Mutating an antibody Fv against a bacterial DUF4411 family protein

A surface that mixes charged and oily side chains poses a chemical problem: a binder must cover the oily ones without leaving nearby charges deprived of both water and a partner. At this site on a bacterial DUF4411 family protein, helices and loops set aspartates, glutamates and arginines among valines, leucines, isoleucines and a phenylalanine. Every structure and effect on binding described here came from computation, not experiment.

Target sequence: MDLREGPSTRIDLEEDVDVDLLRRVIEEGYARDLTDQEIEIIGRDPFLISHALKSPDQRCVVTAEISKPSKQRANRKVPDVCNDFGIRPMDSF

Starting Fv: VH: EVQLVQSGPELKKPGASVKVSCKASGYTSSYSYLNWVRQAPGQGLEWMGWILYGNSQLTYADDFKGRFVFSLDTSVSTAYLQISSLKAEDTAVYYCERFISSTNWGQGTLVTVSS VL: DIQVTQSPSSLSASVGDRVTITCITSTDINYYNNWYQQKPGKVPKLLISGKGYLEPGVPSRFSGSGSGTDFTLTISSLQPEDVATYYCLQLNGSLFTFGQGTKVEIK

Predicted structure:
């Protein structure tokens, strides 16, 4: 999974985390009451998505995951979460 | 369930330093963050700042820039609050609070600064 | 400079009364408002999080509402065990700010 800005510029994930955006991605994108097991399943995806959310019109997330809108909570796929926030998911293929 | 266990009460003289620990007994994810909250006797809650477990990124509230230092030792799942050059007005209960999905509060650490 | 104004600072009401506490801040509509209950001698407890989500185990007489800059905690029918101080917490620009607190008593 990869973060890009503009015409395919990769973005370094060493940016400072915006806590408000991270909280929104986790709670609105996945669930408000995630279990420790669910958090482990999600992994670091919320960090990447939150960085894209800093500039949703200029940033996109590159992922190999396939949209599965019926999945819930920790099983939600990155494209579906990105769409909730108006972030364009891009195929890594 | 994650529990936050804080170090015991401290009695200090003005000018000394104190280090409060907050140990998580359970899973702590990289996107968990920890708030430090102060409550002076008879007063309300006062947010001091946060530290993010994943990368130790931190923010201090304006009134707590300077003498207050947050740190982490992720190898033992323990966060620390260090207060230097203690003043009488630092007398308070200091709480740690995990702030993701659901909150867990430490039991609080009373720091008393008395001449 | 983030300010959060909570009102009233204290109130006294009878068992069964509807109680309303407000929290006003300058805000972005994307930010969340949390409500905490602190009983005497106890650590604070989260009641309402985010967009009015009632935390597990919290009685249904508690509700949170509001948007923009105005947020409200409501107790539909005050009970003796609700004697506590209530705090709102706002998240704005990665900064958190507590309201001053509202002490609720039974008369």
């Amino acid at each position: 999974m990869d973060l890009r800005e503009g015409p395919s510029t990769r973005i370094d994930l060493e940016e400072d985390v915006d806590v408000d955006l991270l909280r929104r991605v986790i709670e609105e994108g996945y669930a408000r009451d995630l279990t420790d097991q669910e958090i482990e399943i999600i992994g670091r995806d919320p960090f990447l998505i939150s960085h894209a959310l800093k500039s949703p019109d200029q940033r996109c997330v590159v992922t190999a995951e396939i949209s599965k809108p019926s999945k819930q909570r920790a099983n939600r796929k990155v494209p579906d979460v990105c769409n909730d926030f108006g972030i364009r998911p891009m195929d890594s293929f | 369930e994650v529990q936050l266990v804080q170090s015991g009460p401290e009695l200090k003289k003005p000018g000394a330093s104190v280090k409060v620990s907050c140990k998580a007994s359970g899973y702590t994810s990289s996107y968990s963050y920890l708030n430090w909250v102060r409550q002076a006797p008879g007063q309300g809650l006062e947010w001091m700042g946060w530290i993010l477990y994943g990368n130790s990124q931190l923010t201090y509230a304006d009134d707590f820039k300077g003498r207050f230092v947050f740190s982490l030792d992720t190898s033992v799942s323990t966060a620390y609050l260090q207060i230097s050059s203690l003043k009488a007005e630092d007398t308070a209960v200091y709480y740690c609070e995990r702030f993701i999905s659901s909150t867990n509060w430490g039991q609080g650490t009373l720091v008393t600064v008395s001449s | 400079d983030i300010q959060v104004t909570q009102s009233p600072s204290s109130l006294s009401a009878s068992v069964g009364d509807r109680v309303t506490i407000t929290c006003i801040t300058s805000t972005d509509i994307n930010y969340y408002n949390n409500w905490y209950q602190q009983k005497p001698g106890k650590v604070p407890k989260l009641l309402i999080s985010g967009k009015g989500y009632l935390e597990p185990g919290v009685p249904s007489r508690f509700s949170g509402s509001g948007s923009g800059t105005d947020f409200t905690l409501t107790i539909s029918s005050l009970q003796p065990e609700d004697v506590a101080t209530y705090y709102c917490l706002q998240l704005n620009g990665s900064l958190f700010t507590f309201g001053q607190g509202t002490k609720v008593e039974i008369k």

Numbering is sequential along each chain. Residues marked VH or VL belong to the antibody, and all others to the target. At the start, VH CDR-H1 lay against Ile39, Glu40 and Phe47, aromatic residues from both chains surrounded Val19, and VH Arg98 formed a salt bridge with Asp36.

Round 1 changed VH Ser32 to Tyr in CDR-H1, and predicted binding was improved. Neither side chain had a lasting contact with the target, so the effect was probably indirect, perhaps a reshaping of the loop. VH Thr28 and VH Ser29 now reached Glu40, while VH Ser30 lost its hydrogen bond to Arg44. The mutation was kept.

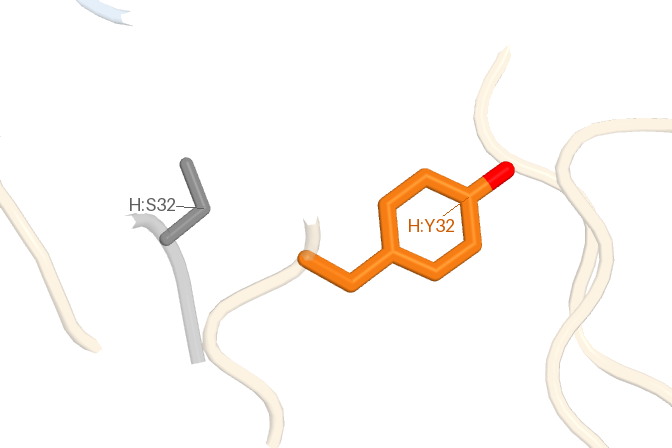
VH Ser32 to Tyr, with the old binder laid onto the new pose, the old side chain gray and the new one orange; target residues, blue in close-ups, are too distant to appear. These views use one predicted model apiece and draw its polar contacts as dashes; some don't hold up in repeat predictions, and the text doesn't count them.

Round 2, VH Arg98 to Leu in CDR-H3, gave a much poorer predicted binder. The variant could not be placed reliably on the target. Leucine cannot replace the salt bridge to Asp36, which suggests that this charge pair helped anchor the Fv. The arginine stayed.

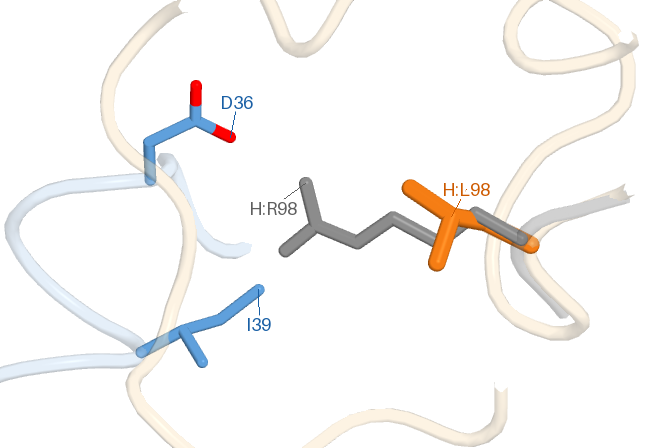
VH Arg98 to Leu, laid onto the earlier pose beside Asp36 and Ile39.

In round 3, VH Thr28 became Ser in CDR-H1, and the modelled interface improved greatly. Threonine had hydrogen-bonded to Glu40, whereas serine used its backbone to bond to Asp36, and VH Ser30 took up hydrogen bonds to Glu40. Removing the branching methyl group may have let the loop settle along this acidic helix. This became the running best.

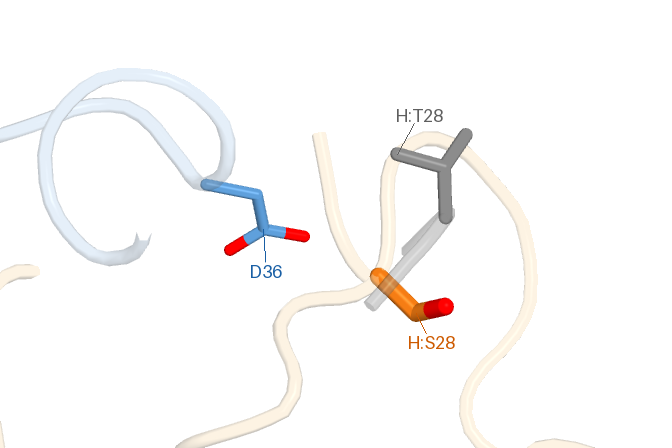
VH Thr28 to Ser near Asp36, with the old binder laid onto the new pose.

Round 4 combined VH Tyr53 to Asn in CDR-H2, VH Ser101 to Gly in CDR-H3 and VL Ser49 to Arg in the framework, giving a better predicted binder. The arginine added a salt bridge to Glu27, lay against Arg32 and bonded to its backbone. The asparagine gave up tyrosine's packing against Phe47, and the glycine lost serine's hydrogen bonds to the backbone of Arg32 and Leu34. The new charge pair is a plausible contributor, but no mutation was tested alone. All three were carried forward.

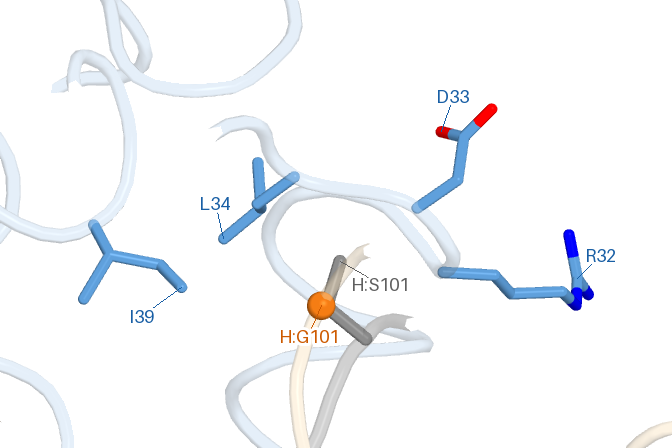
VH Ser101 to Gly beside Arg32, Asp33, Leu34 and Ile39.

Round 5 changed VH Gly101 to Asp, and predicted binding was sharply reduced. Glycine had only grazed Arg32, Asp33, Leu34 and Ile39, and with aspartate no dependable pose emerged. A carboxylate was probably ill suited to a spot between an acid and hydrophobic side chains. Glycine was retained.

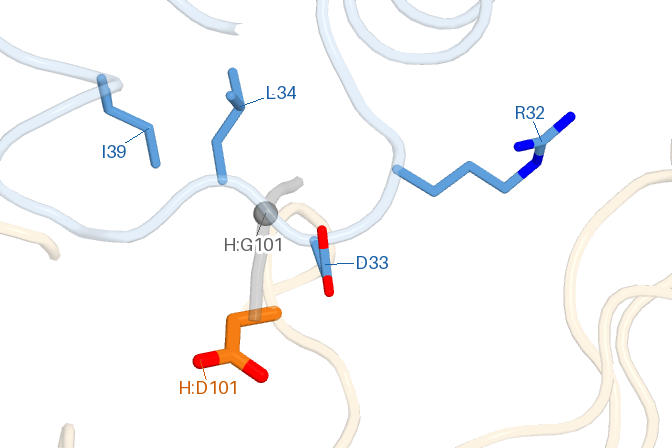
VH Gly101 to Asp, laid onto the earlier pose near Arg32, Asp33, Leu34 and Ile39.

Round 6, VH Gly54 to Ile in CDR-H2, was expected to hurt binding considerably and was discarded. Isoleucine packed against Arg44 and Phe47, which glycine had scarcely reached, but VH Tyr27 and VH Ser29 lost their hold on Asp36. The added bulk may have bought local packing at the expense of the neighbouring loop.

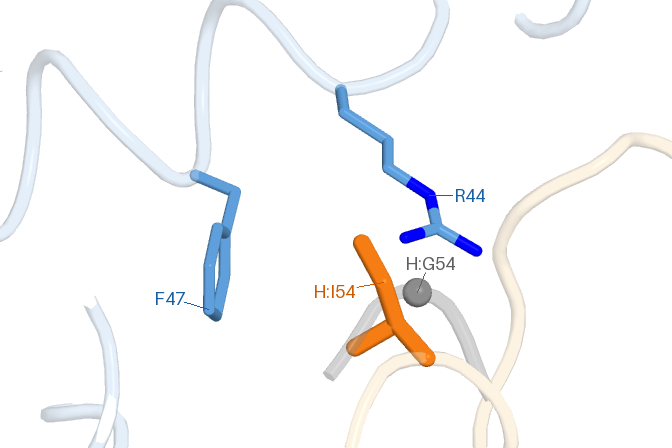
VH Gly54 to Ile with Arg44 and Phe47.

Round 7 joined VH Gly54 to Ile with VH Tyr33 to Phe in CDR-H1 and VH Gly101 to Ile. The modelled interface deteriorated, and the set was dropped. The tyrosine had touched Leu22 and Phe47, while phenylalanine touched Val17, Val19 and Leu22. VH Ile54 again met Arg44 and Phe47, and VH Ile101 met Ile39, but VH Ser29 lost its hydrogen bond to Glu40. The setback was milder than with VH Ile54 alone, so the other mutations together appeared to compensate in part.

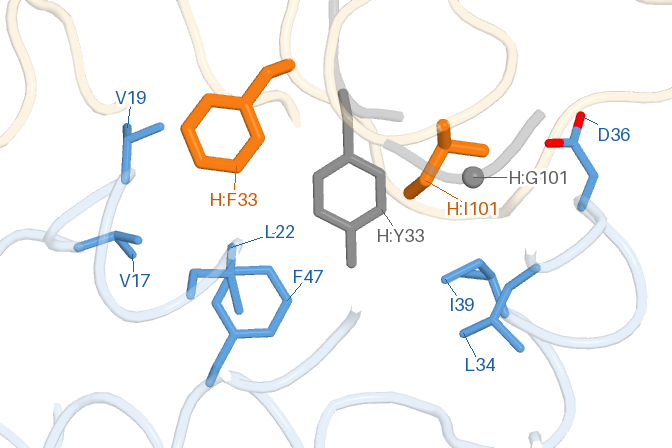
VH Tyr33 to Phe and VH Gly101 to Ile among target residues including Val19, Leu22, Ile39 and Phe47.

Round 8 made VH Phe99 to Tyr and VH Gly101 to Ile in CDR-H3, with VL Asn33 to Leu in CDR-L1. This was expected to be a far weaker binder and was not kept. The tyrosine hydrogen-bonded to Arg23 in place of phenylalanine's packing against Val19, the isoleucine rested on Leu34 and Ile39, and VL position 33 had no stable contact either way. The pose shifted, and VH Ser29 left Asp36 and Ile39.

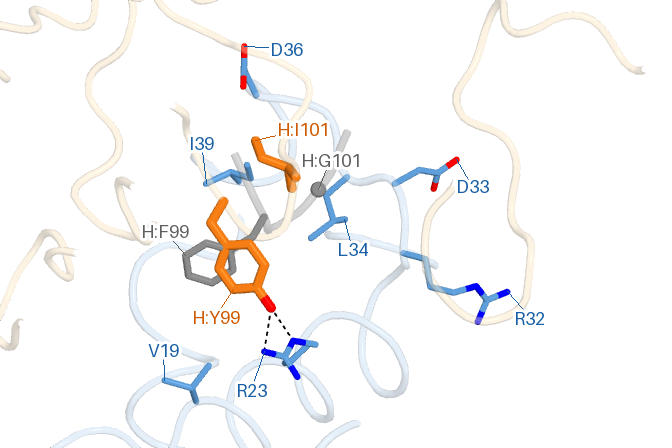
VH Phe99 to Tyr and VH Gly101 to Ile with target residues including Val19, Arg23, Leu34 and Ile39.

Round 9 tested VH Phe99 to Tyr alone, and predicted binding was greatly reduced. The ring again traded Val19 for Arg23, and VH Ser29 again disengaged. One hydroxyl was thus enough for a large loss, probably because it drew the ring away from a hydrophobic contact. Phenylalanine stayed.

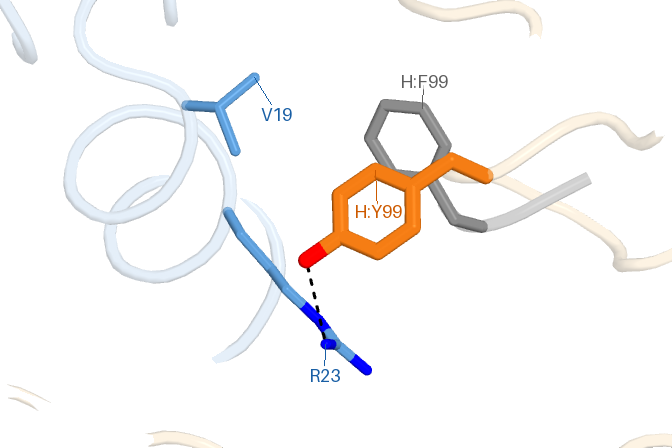
VH Phe99 to Tyr with Val19 and Arg23.

In round 10, VL Gly93 to Tyr in CDR-L3 produced a poorer predicted binder, which was set aside. The backbone hydrogen bonds to Val19 and Asp20 survived, but the ring found no partner. Meanwhile VH Asn55 lost its contacts with Glu15, Val17 and Phe47. The local contacts do not explain the decline.

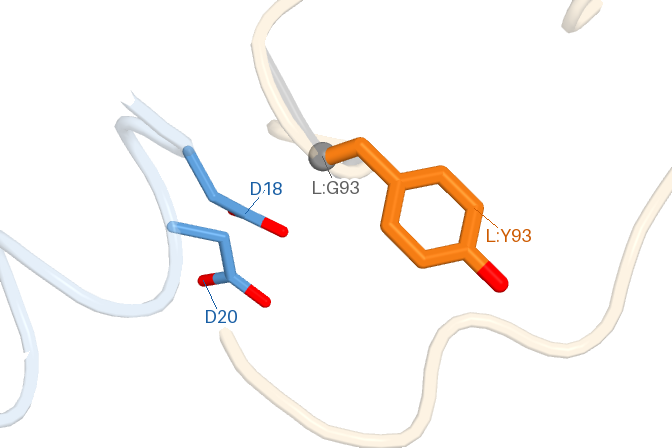
VL Gly93 to Tyr near Asp18 and Asp20.

Round 11 changed the adjacent VL Ser94 to Ala, and the modelled interface deteriorated markedly. Serine had touched Val19 and hydrogen-bonded to the backbone of Val17 and Val19, whereas alanine made no persistent contact. A small hydroxyl seems well matched to this exposed backbone, where a target loop enters a helix. Serine was retained.

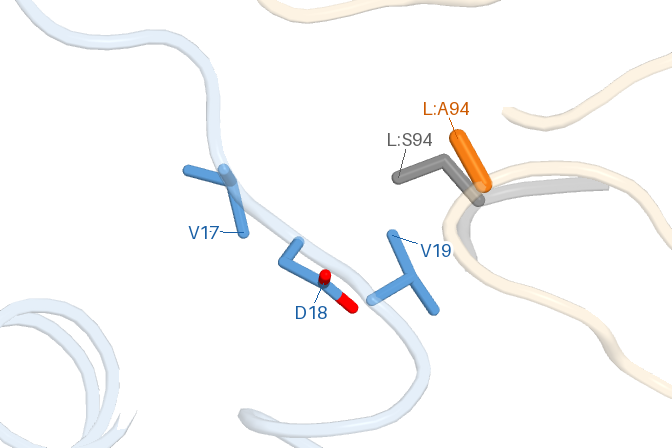
VL Ser94 to Ala beside Val17, Asp18 and Val19.

Round 12 brought together VH Gly54 to Ile, VL Ile29 to Asn in CDR-L1 and VL Arg49 to Ser. Predicted binding was much reduced, and none was adopted. Returning to serine removed the Glu27 salt bridge and most contact with Arg32. VH Ile54 packed as before, CDR-H1 again lost Asp36 contacts, and VL position 29 remained off the interface. Because VH Ile54 was very costly alone, the price of losing the arginine could not be separated out.

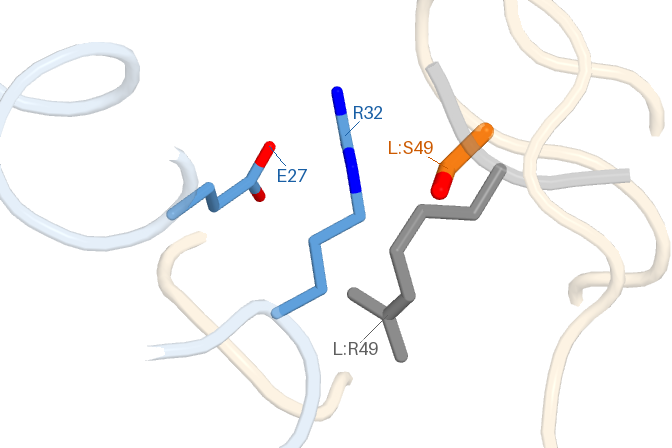
VL Arg49 to Ser with Glu27 and Arg32.

Round 13, VH Leu52 to Tyr in CDR-H2, gave a far poorer predicted binder and was rejected. Tyrosine preserved the packing against Phe47 and added a hydrogen bond to the Gly43 backbone, yet VH Ser29 lost Asp36 and Ile39. As in round 6, a larger residue near Phe47 may have dislodged CDR-H1.

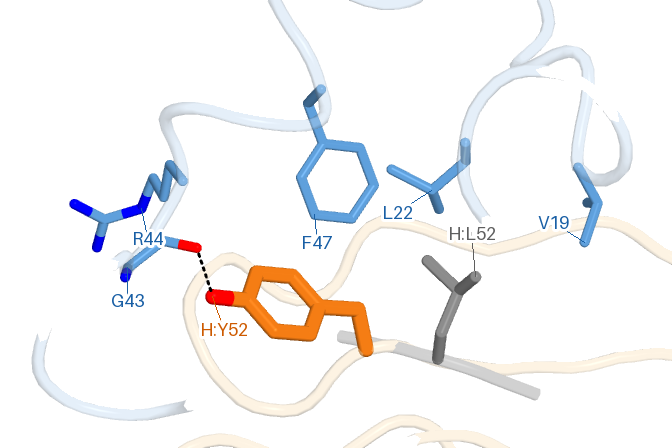
VH Leu52 to Tyr with Val19, Leu22, Gly43, Arg44 and Phe47.

Round 14 combined VH Tyr33 to Phe, VH Gly101 to Ile and VL Asn30 to Ser in CDR-L1, a set expected to hurt binding. Phenylalanine added Val17 and Val19 to the ring's partners, isoleucine reached Ile26, Leu34 and Ile39, and VL position 30 still only brushed Asp20. The extra hydrophobic contact apparently did not offset VH Ser29 leaving Asp36 and Ile39. The running best stood.

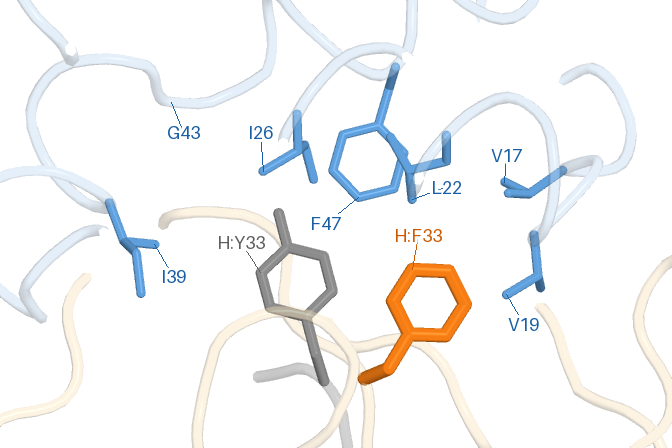
VH Tyr33 to Phe among target residues including Val17, Val19, Leu22 and Phe47.

Round 15 introduced VH Ser30 to Val, VH Gly101 to Ala and VL Ser94 to Asp. The variant was expected to be a much weaker binder and was dropped. Its position on the target was too uncertain to assign contacts. Valine lacks the hydroxyl that had bonded to Glu40, and aspartate would bring negative charge near Asp18 and Asp20, but any of the mutations could have contributed.

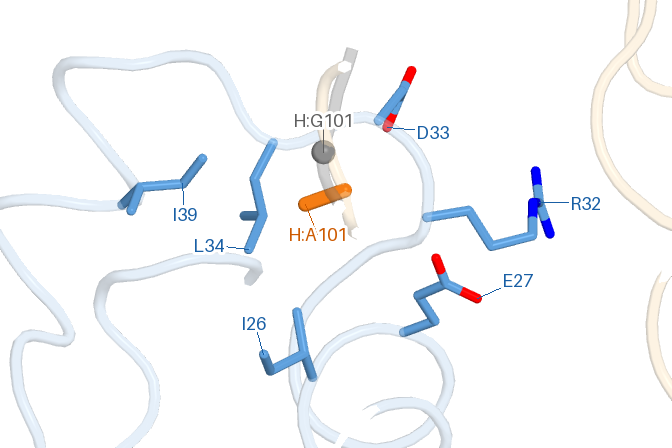
VH Gly101 to Ala with target residues including Arg32, Asp33, Leu34 and Ile39.

With VH Ser28 to Arg, VH Ser29 to Tyr and VL Arg49 to Lys in round 16, predicted binding was reduced. Lysine kept the Glu27 salt bridge and the bond to the Arg32 backbone, though not the packing. VH Arg28 formed no salt bridge despite the nearby acids. VH Tyr29 merely skimmed Glu40, where serine had engaged Asp36, Ile39 and Glu40, suggesting that a small residue fitted this helix better. None was carried forward.

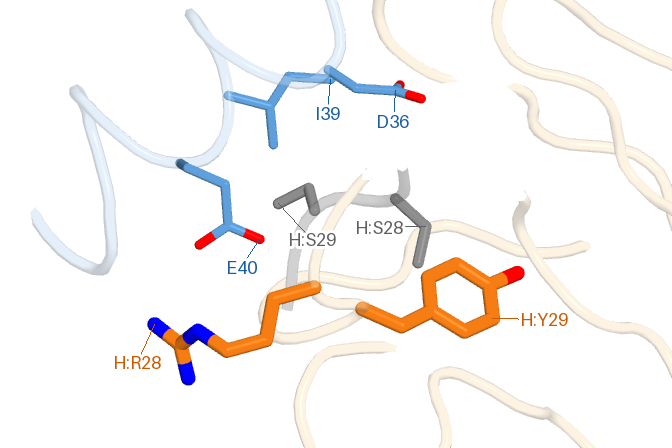
VH Ser28 to Arg and VH Ser29 to Tyr beside Asp36, Ile39 and Glu40.

Round 17 changed VH Tyr27 to His, VL Tyr32 to His and VL Gly93 to His, and the modelled interface deteriorated severely. In CDR-H1, VH His27 lay against Glu40 instead of Asp36 and Gln37. VL His32 remained marginal in CDR-L1, and VL His93 bonded to Asp20 but lost the backbone bond to Val19. The Fv shifted and VH Ser29 came away from Asp36, with no single mutation identifiable as the cause. The set was discarded.

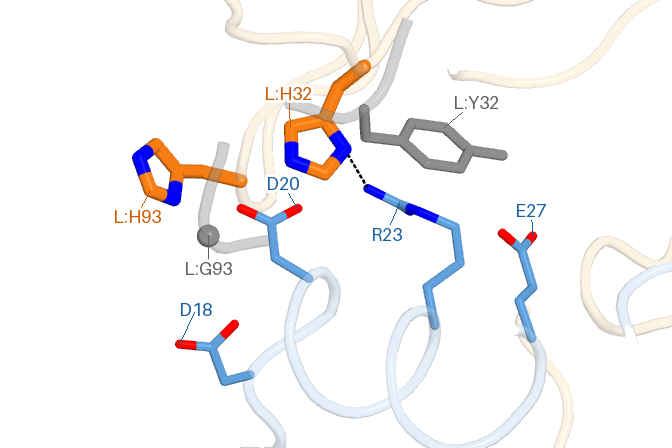
VL Gly93 to His and VL Tyr32 to His with Asp18, Asp20, Arg23 and Glu27.

The best design overall came from round 4 and was a far better predicted binder than the start, with a confidently modelled interface. It carried VH Thr28 to Ser, VH Ser32 to Tyr, VH Tyr53 to Asn, VH Ser101 to Gly and VL Ser49 to Arg.

Final Fv: VH: EVQLVQSGPELKKPGASVKVSCKASGYSSSYYYLNWVRQAPGQGLEWMGWILNGNSQLTYADDFKGRFVFSLDTSVSTAYLQISSLKAEDTAVYYCERFIGSTNWGQGTLVTVSS VL: DIQVTQSPSSLSASVGDRVTITCITSTDINYYNNWYQQKPGKVPKLLIRGKGYLEPGVPSRFSGSGSGTDFTLTISSLQPEDVATYYCLQLNGSLFTFGQGTKVEIK

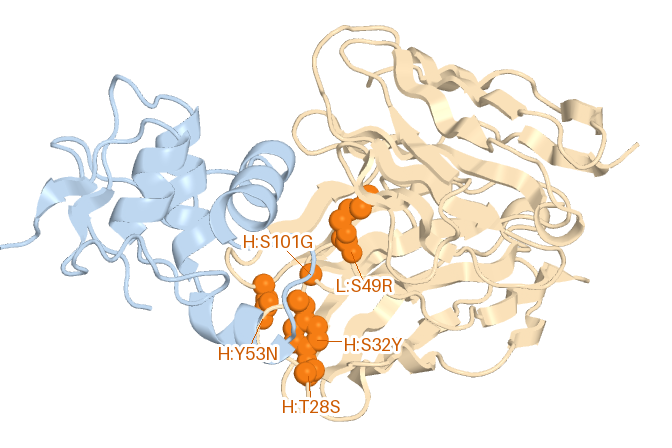
The final complex, with the target pale blue, the binder pale orange and side chains that differ from the start as orange spheres.

Along the helix bearing Asp36 and Glu40, the predictions favored small polar residues at VH positions 28 to 30, supported indirectly by VH Tyr32, with VH Arg98 supplying a countercharge to Asp36. Around Val19 they favored a hydrophobic VH Phe99, alongside VH Trp50, VL Leu91 and VL Phe96, with VL Gly93 and the hydroxyl of VL Ser94 bonding to the target backbone. A positive residue at VL position 49 suited Glu27, although its benefit was never isolated.

The predictions disfavored an acid at VH position 101, an added hydroxyl at VH position 99 and extra bulk at VH positions 52 and 54. Many poorer variants gained a contact locally while losing the hold of VH Ser29 on Asp36, so a new contact is best judged by what it displaces elsewhere.